Mutating a minibinder against an XRE family regulator

The target is an XRE family transcriptional regulator from Hyalangium, possibly a single domain of it.

Target sequence: MSPALPRAKIATQLGTAARQARHHLRLTQAEVAEQTGIALEVYGRIERGVLLPSLQTFVALCRVLEADPRLLLGFLEASSLPVEERAPAEAPGVRRLTRMARELSEEEVRALLSVAKVLLARRGEGRTRP

Starting binder: MKAYAELSPYERRFYRLLAEALEGIAREQGFDAPFPSEEAVEAVYEAVLRGEPLEDLIRMALEYARREQERRRRQ

Backbone model:
Amino acid sequence: MSPALPRAKIATQLGTAARQARHHLRLTQAEVAEQTGIALEVYGRIERGVLLPSLQTFVALCRVLEADPRLLLGFLEASSLPVEERAPAEAPGVRRLTRMARELSEEEVRALLSVAKVLLARRGEGRTRP
Amino acid sequence: MKAYAELSPYERRFYRLLAEALEGIAREQGFDAPFPSEEAVEAVYEAVLRGEPLEDLIRMALEYARREQERRRRQ
């Protein structure tokens, strides 16, 4: 027989790791659900370990929670990763920029986005943007 | 949707890390698991594009690892 899928173990691990990552960022479940694009009830089930998400939801969760997928699935502790290996997941400058943007008004963010559009256009990358 | 070749280095690294996690699950189940090839990373990305459940990807990774282990035993 094929090996049994360890669904309950993986779901429990994912839920526990997601909750810890959310607490580290000081986000509510509602905030994570909103940023992930899923219902609060669905996110709550994921945290309780009773639901494994779609791949698209899992990828979105990793981005919102700033989490390595290996950590969410239980194969690494953040303290065991070399600093160099952590950096490629998201550049520190991008993380800092995001935090700074949260302190800005909508008008200030719009101005920042205008600058970003110019910089992206200068890269000459007209073939793939979406 | 972007093709795999159009992904930034940051985006490709994420899918490589996901592929590594899948191999880790297989190792916990007692299978030899190779380091993810670029083909494996691309396959993981394409599964995300298709909207596949995480559970199905894990199941496929376990079945692949089982078949590889049986193949090696015959050598």
């Amino acid at each position: 027989m094929s090996p049994a899928l360890p669904r309950a173990k993986i779901a429990t691990q994912l839920g526990t790791a997601a909750r810890q990552a959310r607490h580290h960022l000081r986000l509510t479940q509602a905030e994570v659900a909103e940023q992930t694009g899923i219902a609060l009830e669905v996110y709550g089930r994921i945290e309780r370990g009773v639901l494994l998400p779609s791949l698209q939801t899992f990828v979105a969760l990793c981005r919102v929670l700033e989490a390595d997928p290996r950590l969410l699935l239980g194969f690494l502790e953040a303290s065991s990763l070399p600093v160099e290996e952590r950096a490629p997941a998201e550049a520190p400058g991008v993380r800092r920029l995001t935090r700074m943007a949260r302190e800005l008004s909508e008008e200030e963010v719009r101005a920042l986005l205008s600058v970003a559009k110019v910089l992206l256009a200068r890269r000459g990358e007209g073939r793939t943007r979406p | 949707m972007k093709a795999y070749a159009e992904l930034s280095p940051y985006e490709r690294r994420f899918y490589r890390l996901l592929a590594e996690a899948l191999e880790g699950i297989a190792r916990e189940q007692g299978f030899d698991a190779p380091f993810p090839s670029e083909e494996a990373v691309e396959a993981v990305y394409e599964a995300v594009l298709r909207g596949e459940p995480l559970e199905d990807l894990i199941r496929m990774a376990l079945e692949y690892a089982r078949r590889e282990q049986e193949r090696r035993r015959r050598q």

All structures and binding effects here are computational predictions, and none is a laboratory measurement.

1. The L18W/I25W/E28L/P53Y mutant is predicted to have much lower affinity than the starting binder. In that parent, Leu18 packs against target Phe58 and Pro69, Ile25 against target Ile10 and Phe75, and Glu28 forms a salt bridge with target Lys9. The mutant has no reliable modelled pose. Bulky tryptophans and a lost charge in the first helix are plausible causes, but their effects cannot be separated.

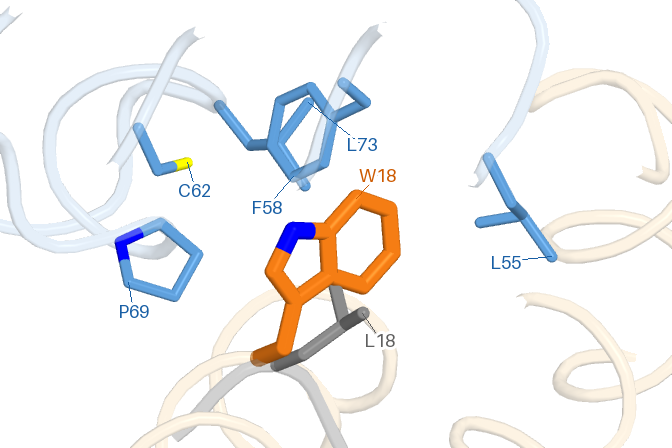
L18W laid onto the parent's pose near target Phe58 and Pro69, with the old side chain gray, the new one orange and target residues blue. In every panel, a dashed line is a polar contact in that particular model; the description keeps to bonds found in a majority of the models.

2. Entry for L17R. Predicted outcome: gain of affinity. Binder Leu17, in the first helix, rests on target Pro69 and Arg70. Arginine keeps that packing and adds salt bridges to target Asp68 and Glu85. Reaching these acids apparently outweighs the repulsion from nearby target Arg70. This mutant becomes the parent.

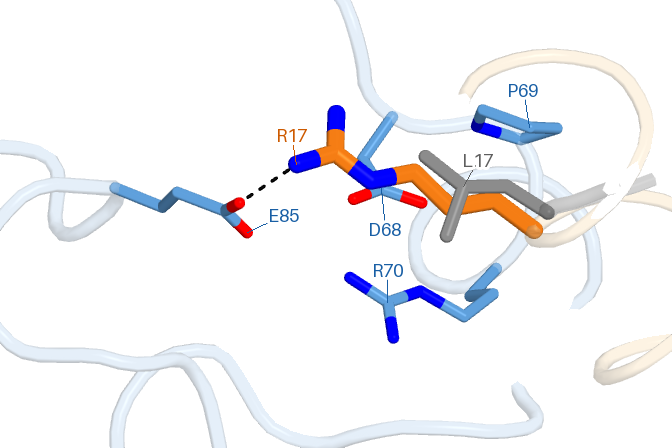
L17R with target Asp68, Pro69, Arg70 and Glu85.

3. Upon V48Y, the complex is predicted to form far less readily. Binder Val48, in the second helix, packs on target Leu55 and Val59 and makes a backbone hydrogen bond to target Gln56. The tyrosine mutant yields no dependable pose, so there are no new contacts to explain the loss. The parent stays.

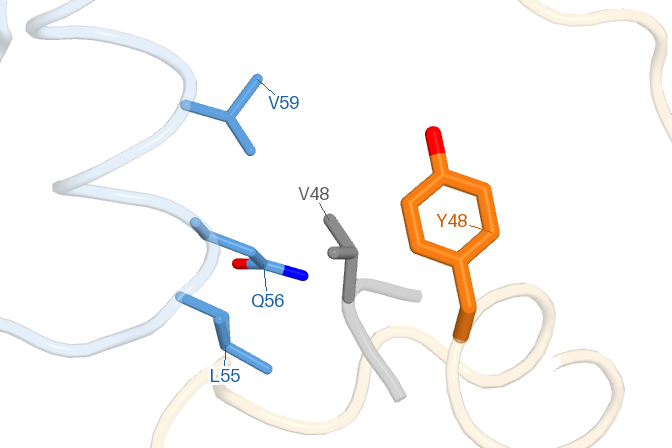
V48Y laid onto the parent's pose beside target Leu55, Gln56 and Val59.

4. Looked at R13L/F14I/R27L/E55S. Predicted call: reduces binding. Ile14 keeps the contacts of binder Phe14 with target Val59, Cys62 and Pro69, and the replaced arginines only grazed the target. Ser55, in the third helix, loses the glutamate's salt bridge to target Arg7, while binder Glu28 loses its own to target Lys9. Weaker charge pairing may account for the drop, despite a new hydrogen bond from binder Tyr15 to target Arg63.

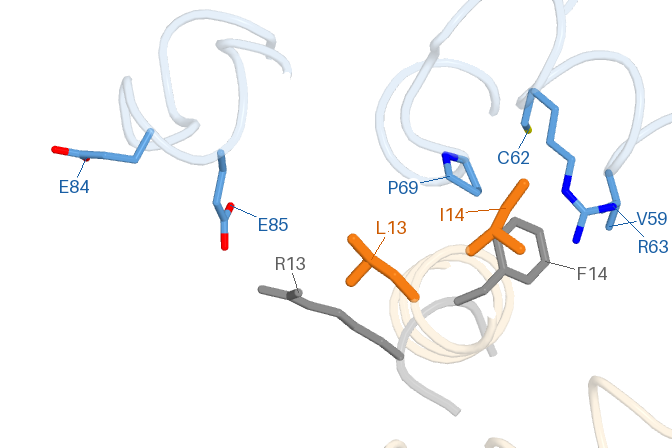
F14I and R13L with target Val59, Cys62, Pro69 and Glu85.

5. For the binder carrying V48Y/R66Q, predicted association is favored over the parent. Tyr48 keeps the valine's contacts and also packs against target Gln56. Gln66, in the third helix, stays on target Pro3 and adds a hydrogen bond to the backbone of target Met1. Since V48Y alone fares so poorly, R66Q makes the difference in this background, perhaps by securing the target's N-terminus, though its effect without Tyr48 is unknown. Both mutations are carried forward.

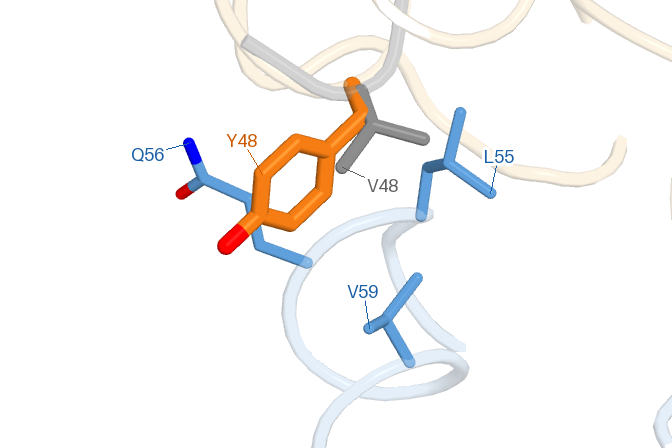
V48Y with target Leu55, Gln56 and Val59.

6. The F14Y/P53V/L57M/Q66I mutant has sharply reduced predicted affinity. Binder Tyr14 holds on to target Cys62 but loses target Val59 and Pro69, suggesting that a hydroxyl sits badly in this nonpolar patch. Ile66 has no polar side chain to offer target Met1, and that hydrogen bond disappears. Met57 still packs on target Leu55, and Val53 only skims the surface. The parent stays.

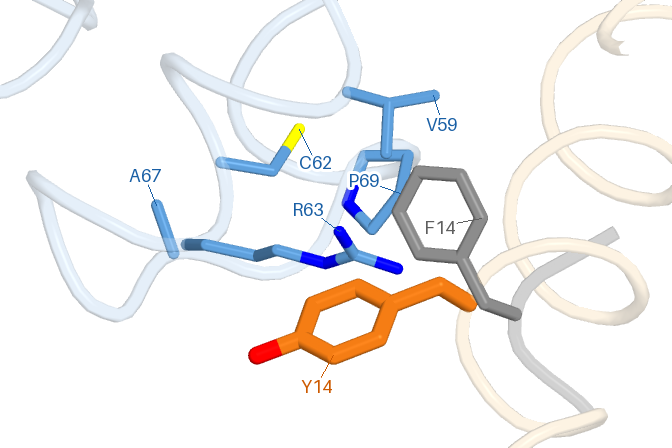
F14Y with target Val59, Cys62 and Pro69.

7. Entry for Q29W/G51L. Predicted outcome: a large loss of affinity. Binder Trp29 extends the glutamine's contact with target Pro6 to Ala4 and Leu5, and binder Leu51 packs on target Gln56, which glycine hardly reached. The added contacts do not explain the loss. One possibility is that the loop after the binder's second helix needs glycine's backbone freedom.

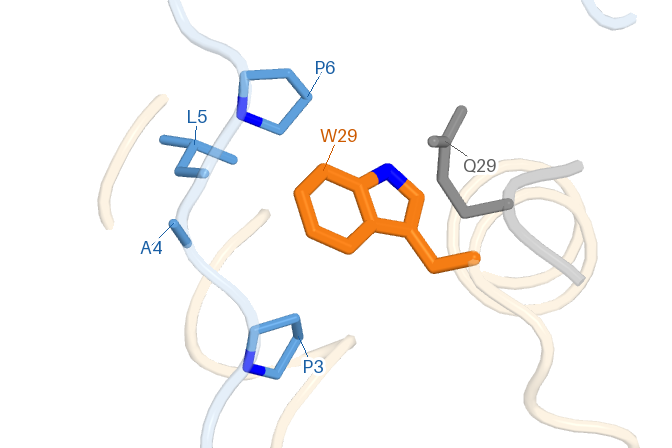
Q29W with target Pro3, Ala4, Leu5 and Pro6.

8. Upon E20M/F31N/P53Q/L54I, the modelled complex forms much less readily. Binder Met20 gives up the salt bridge to target Arg70, and Asn31 gives up the ring's packing on target Pro3. Ile54, at the start of the third helix, keeps target Phe58 but loses both its packing and its backbone hydrogen bond with target Pro53. Binder Gln53 picks up target Ser54. The damage is spread across the interface, so no single mutation can be blamed.

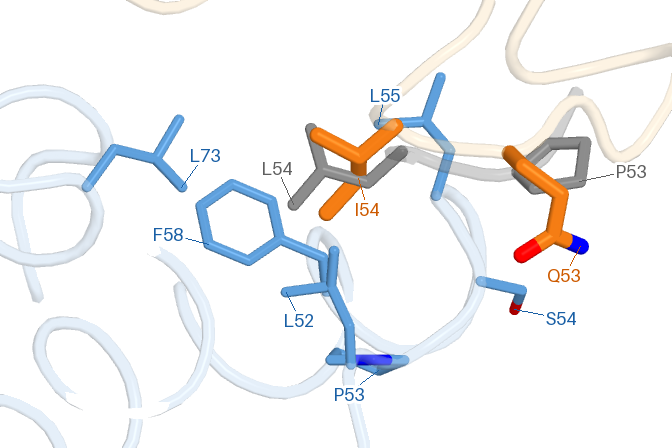
L54I and P53Q with target Pro53, Ser54, Leu55 and Phe58.

9. Looked at A5E/P36D/E52M/P53Q. Predicted call: enhances binding. Binder Glu5 and Asp36 lie in loops with no lasting target contact. Met52 preserves the backbone hydrogen bond to target Leu55, Gln53 packs on target Ser54 where proline only brushed it, and binder Leu54 regains its packing on target Leu55. A better-seated loop may be the reason, but none of the mutations is isolated, and P53Q also appears in mutant 8. All four pass into the new parent.

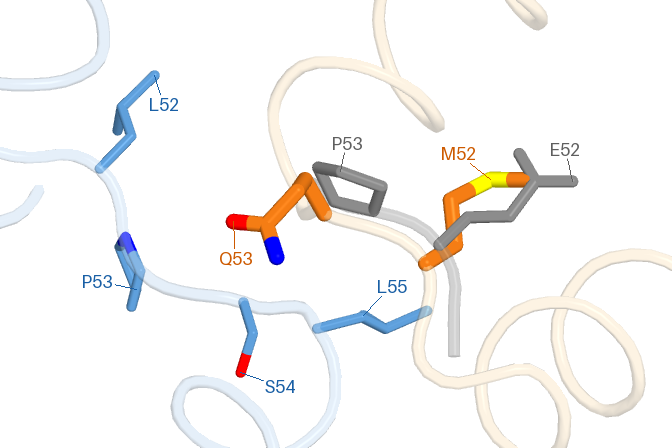
P53Q and E52M with target Leu52, Pro53, Ser54 and Leu55.

10. For the binder carrying L57W/L62D, predicted association is strongly disfavored relative to the parent. In the third helix, binder Leu57 packs on target Leu55, and Leu62 on target Pro3 and Leu5. Neither replacement keeps a steady contact, and binder Phe31 and Tyr48 also slip off target Pro3 and Leu55, respectively. Aspartate is probably too short and polar for its site, and tryptophan may be too large.

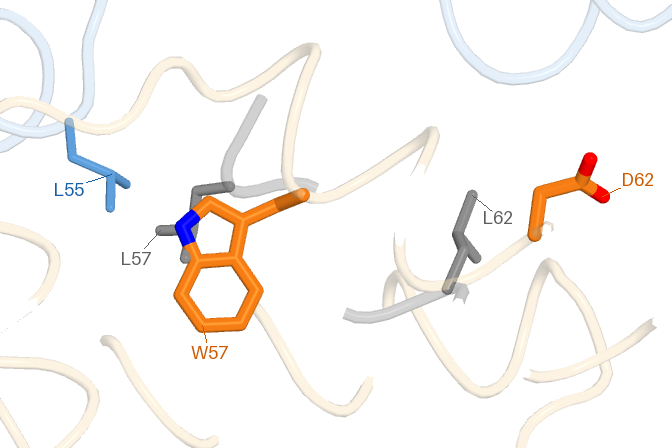
L62D and L57W near target Leu55, with the old binder laid onto the new pose.

11. The P9E mutation is predicted to be roughly neutral for affinity. Binder position 9, early in the first helix, makes no sustained target contact as either proline or glutamate, which likely explains its tolerance. The parent stays.

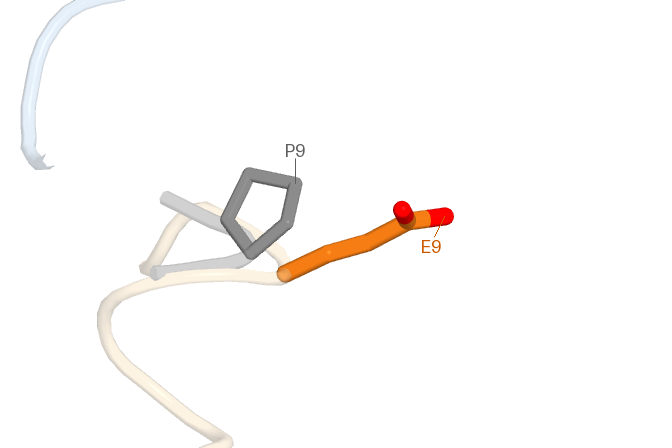
P9E, with no target residue close enough to be drawn.

12. Entry for Y10R/F35L. Predicted outcome: little change in affinity. Binder Arg10 loses the tyrosine's packing on target Arg102, and loop position 35 stays clear of the target with either side chain. The Arg102 contact therefore seems dispensable. Neither mutation is kept.

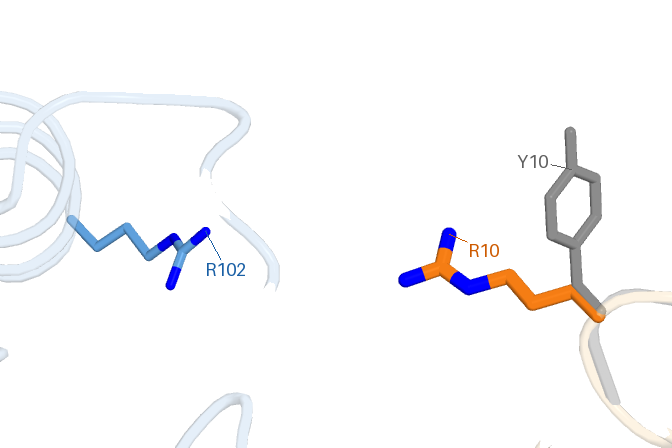
Y10R with target Arg102.

13. Upon E11S/F14G/A47Q/L54I, the complex is expected to form far less readily. Binder Gly14 has no side chain to cover target Val59 and Cys62, only grazes target Pro69, and may loosen the first helix too. Ile54 gains target Leu52 and Leu73 but loses target Leu55 and, as in mutant 8, the backbone hydrogen bond to target Pro53. Binder positions 11 and 47 remain marginal, leaving the other mutations as the likelier causes.

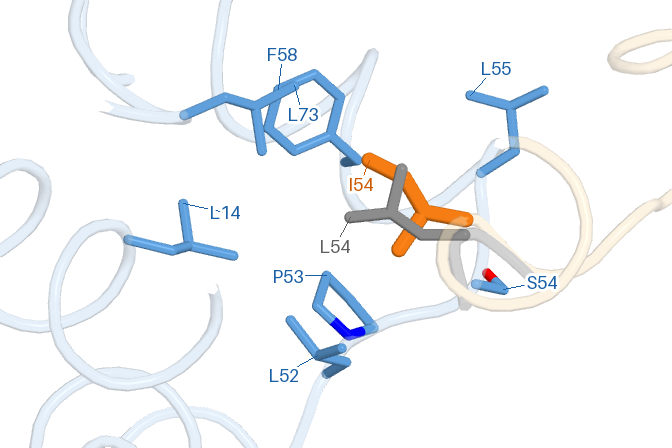
L54I with target Leu52, Pro53, Leu55, Phe58 and Leu73.

14. Looked at L49R/L54E. Predicted call: greatly reduces binding. Binder Leu49 only brushes target Gln56, but Leu54 sits among target Pro53, Leu55 and Phe58. Both charged replacements lose steady contact, the pose shifts, and binder Met52 loses its backbone hydrogen bond to target Leu55. The cost of burying a carboxylate in that hydrophobic site probably displaces the binder.

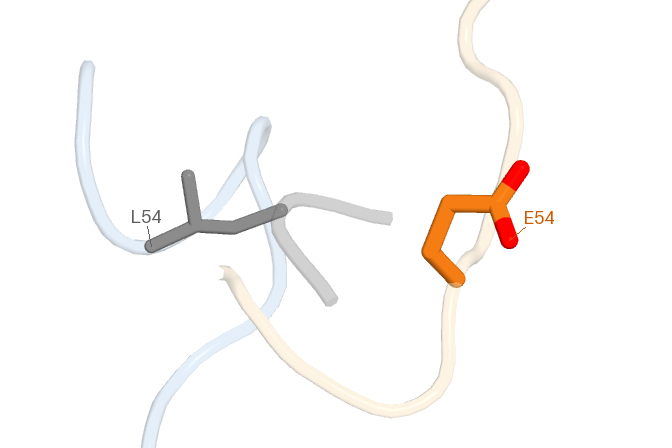
L54E with the old binder laid onto the new pose and no target residue close enough to be drawn.

15. For the binder carrying R17K/A21V/Q29N/E55M, predicted association is disfavored relative to the parent. Binder Lys17 keeps the salt bridge to target Asp68 and reaches Glu85, and Val21 adds target Phe75 to the alanine's contacts. However, the shorter Asn29 pulls back from target Pro6, Met55 cannot pair with target Arg7, and the third helix loses its packing on target Leu5. As in mutant 4, removing binder Glu55 accompanies a loss, hinting that its charge matters.

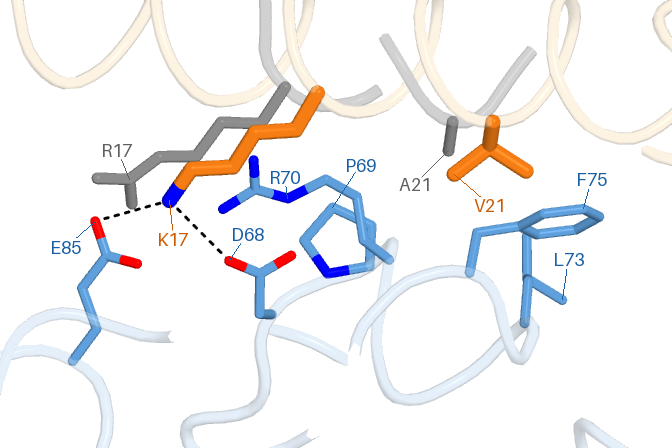
R17K and A21V with target Asp68, Arg70, Leu73, Phe75 and Glu85.

16. The L18E/E20Q/A21V/L57F mutant has far lower predicted affinity. Binder Glu18 puts a charge against nonpolar target Pro69, Gln20 loses the salt bridge to target Arg70, and Val21 no longer reaches target Leu73. Phe57 stays on target Leu55. Binder Phe14 and Arg17 both come off target Pro69, suggesting that the first helix as a whole is poorly seated.

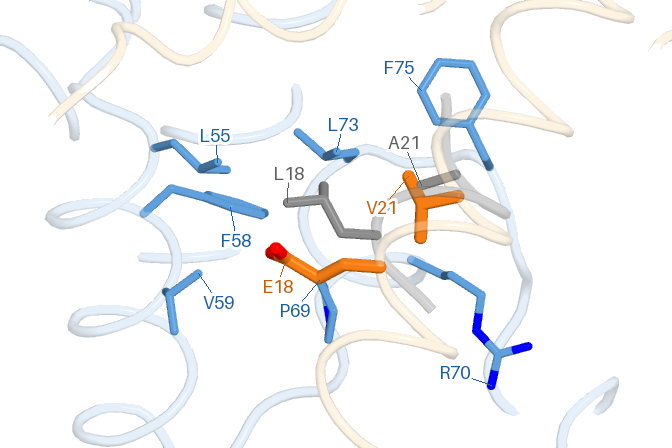
A21V and L18E with target Phe58, Pro69, Arg70 and Leu73.

17. Entry for E11L/G51A/L54V/L62A. Predicted outcome: a large loss of affinity. Binder Val54 retains the leucine's contacts, Ala51 gains target Gln56, and Leu11 stays peripheral. Ala62 loses target Leu5 and scarcely reaches target Pro3, while binder Glu63 loses its hydrogen bond to target Ser2. A looser hold on the target's N-terminus may contribute, as may the loss of the loop glycine, also replaced in mutant 7.

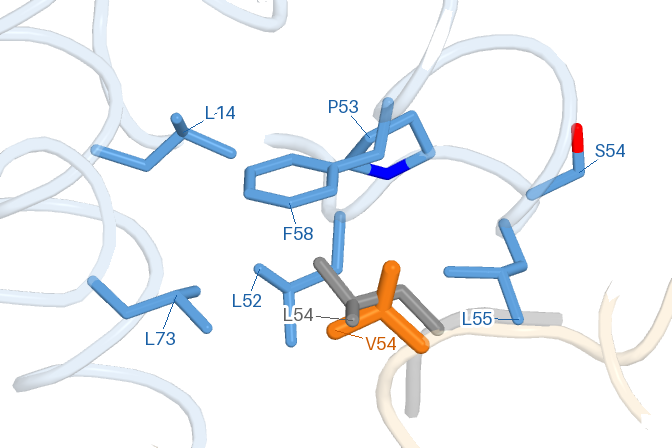
L54V with target Pro53, Leu55 and Phe58.

18. Upon A21Q/L62F, the modelled complex forms much less readily. Binder Gln21 keeps the alanine's packing and adds a hydrogen bond to the backbone of target Leu73, while Phe62 adds target Pro6 to the leucine's contacts. Elsewhere, binder Glu20 stops packing on target Arg70, and binder Leu54 on target Leu55. The larger side chains may disturb the fit, but the contacts do not clearly explain so large a drop. The parent stays.

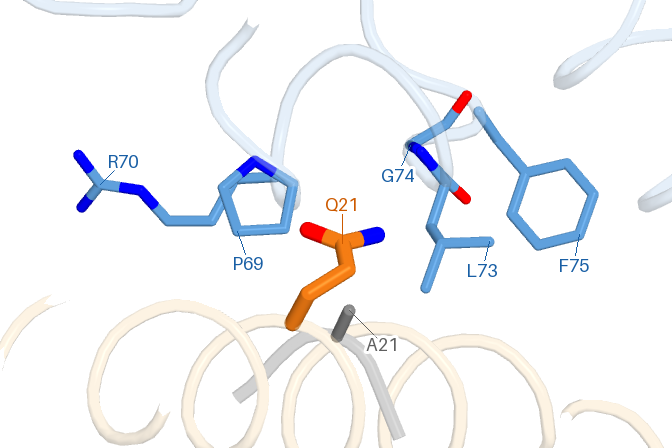
A21Q with target Arg70, Leu73 and Phe75.

The best design overall is mutant 9, which carries A5E/L17R/P36D/V48Y/E52M/P53Q/R66Q relative to the start. Its predicted binding is far better than the starting binder's, and its interface is modelled with confidence.

Final binder: MKAYEELSPYERRFYRRLAEALEGIAREQGFDAPFDSEEAVEAVYEAYLRGMQLEDLIRMALEYAQREQERRRRQ

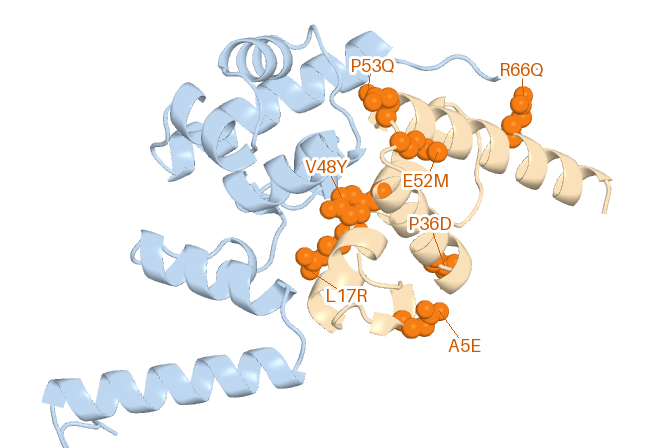
The whole final complex, with the target pale blue, the binder pale orange and side chains that differ from the start as orange spheres.

The predictions favor a binder with a closely fitted hydrophobic center and complementary charges around it. In the first helix, that means Phe14 on target Val59, Cys62 and Pro69, Leu18 on target Pro69, a small Ala21 against target Arg70 and Leu73, and Ile25 on target Ile10 and Phe75. In the third, it means Leu54 on target Pro53, Leu55 and Phe58, Leu57 on target Leu55, and Ile58 and Leu62 along the target's N-terminal segment.

At the edges, the predictions favor a long, positive side chain at binder position 17 facing target Asp68, the one gain traced to a lone mutation. They also favor acids at binder positions 20, 28 and 55, opposite target Arg70, Lys9 and Arg7. Binder Tyr48 is favored only together with Gln66, and the loop does best with Gly51, Met52 and Gln53, keeping the backbone hydrogen bonds from binder positions 52 and 54 to the target. Binder positions 9, 10 and 35 appear tolerant.

The models argue against charges at binder positions 18, 54 and 62, against replacing Phe14, Gly51 or Leu54, and against adding bulk merely to gain contacts. Most of these warnings come from combined mutations, so the cost of each one alone remains uncertain.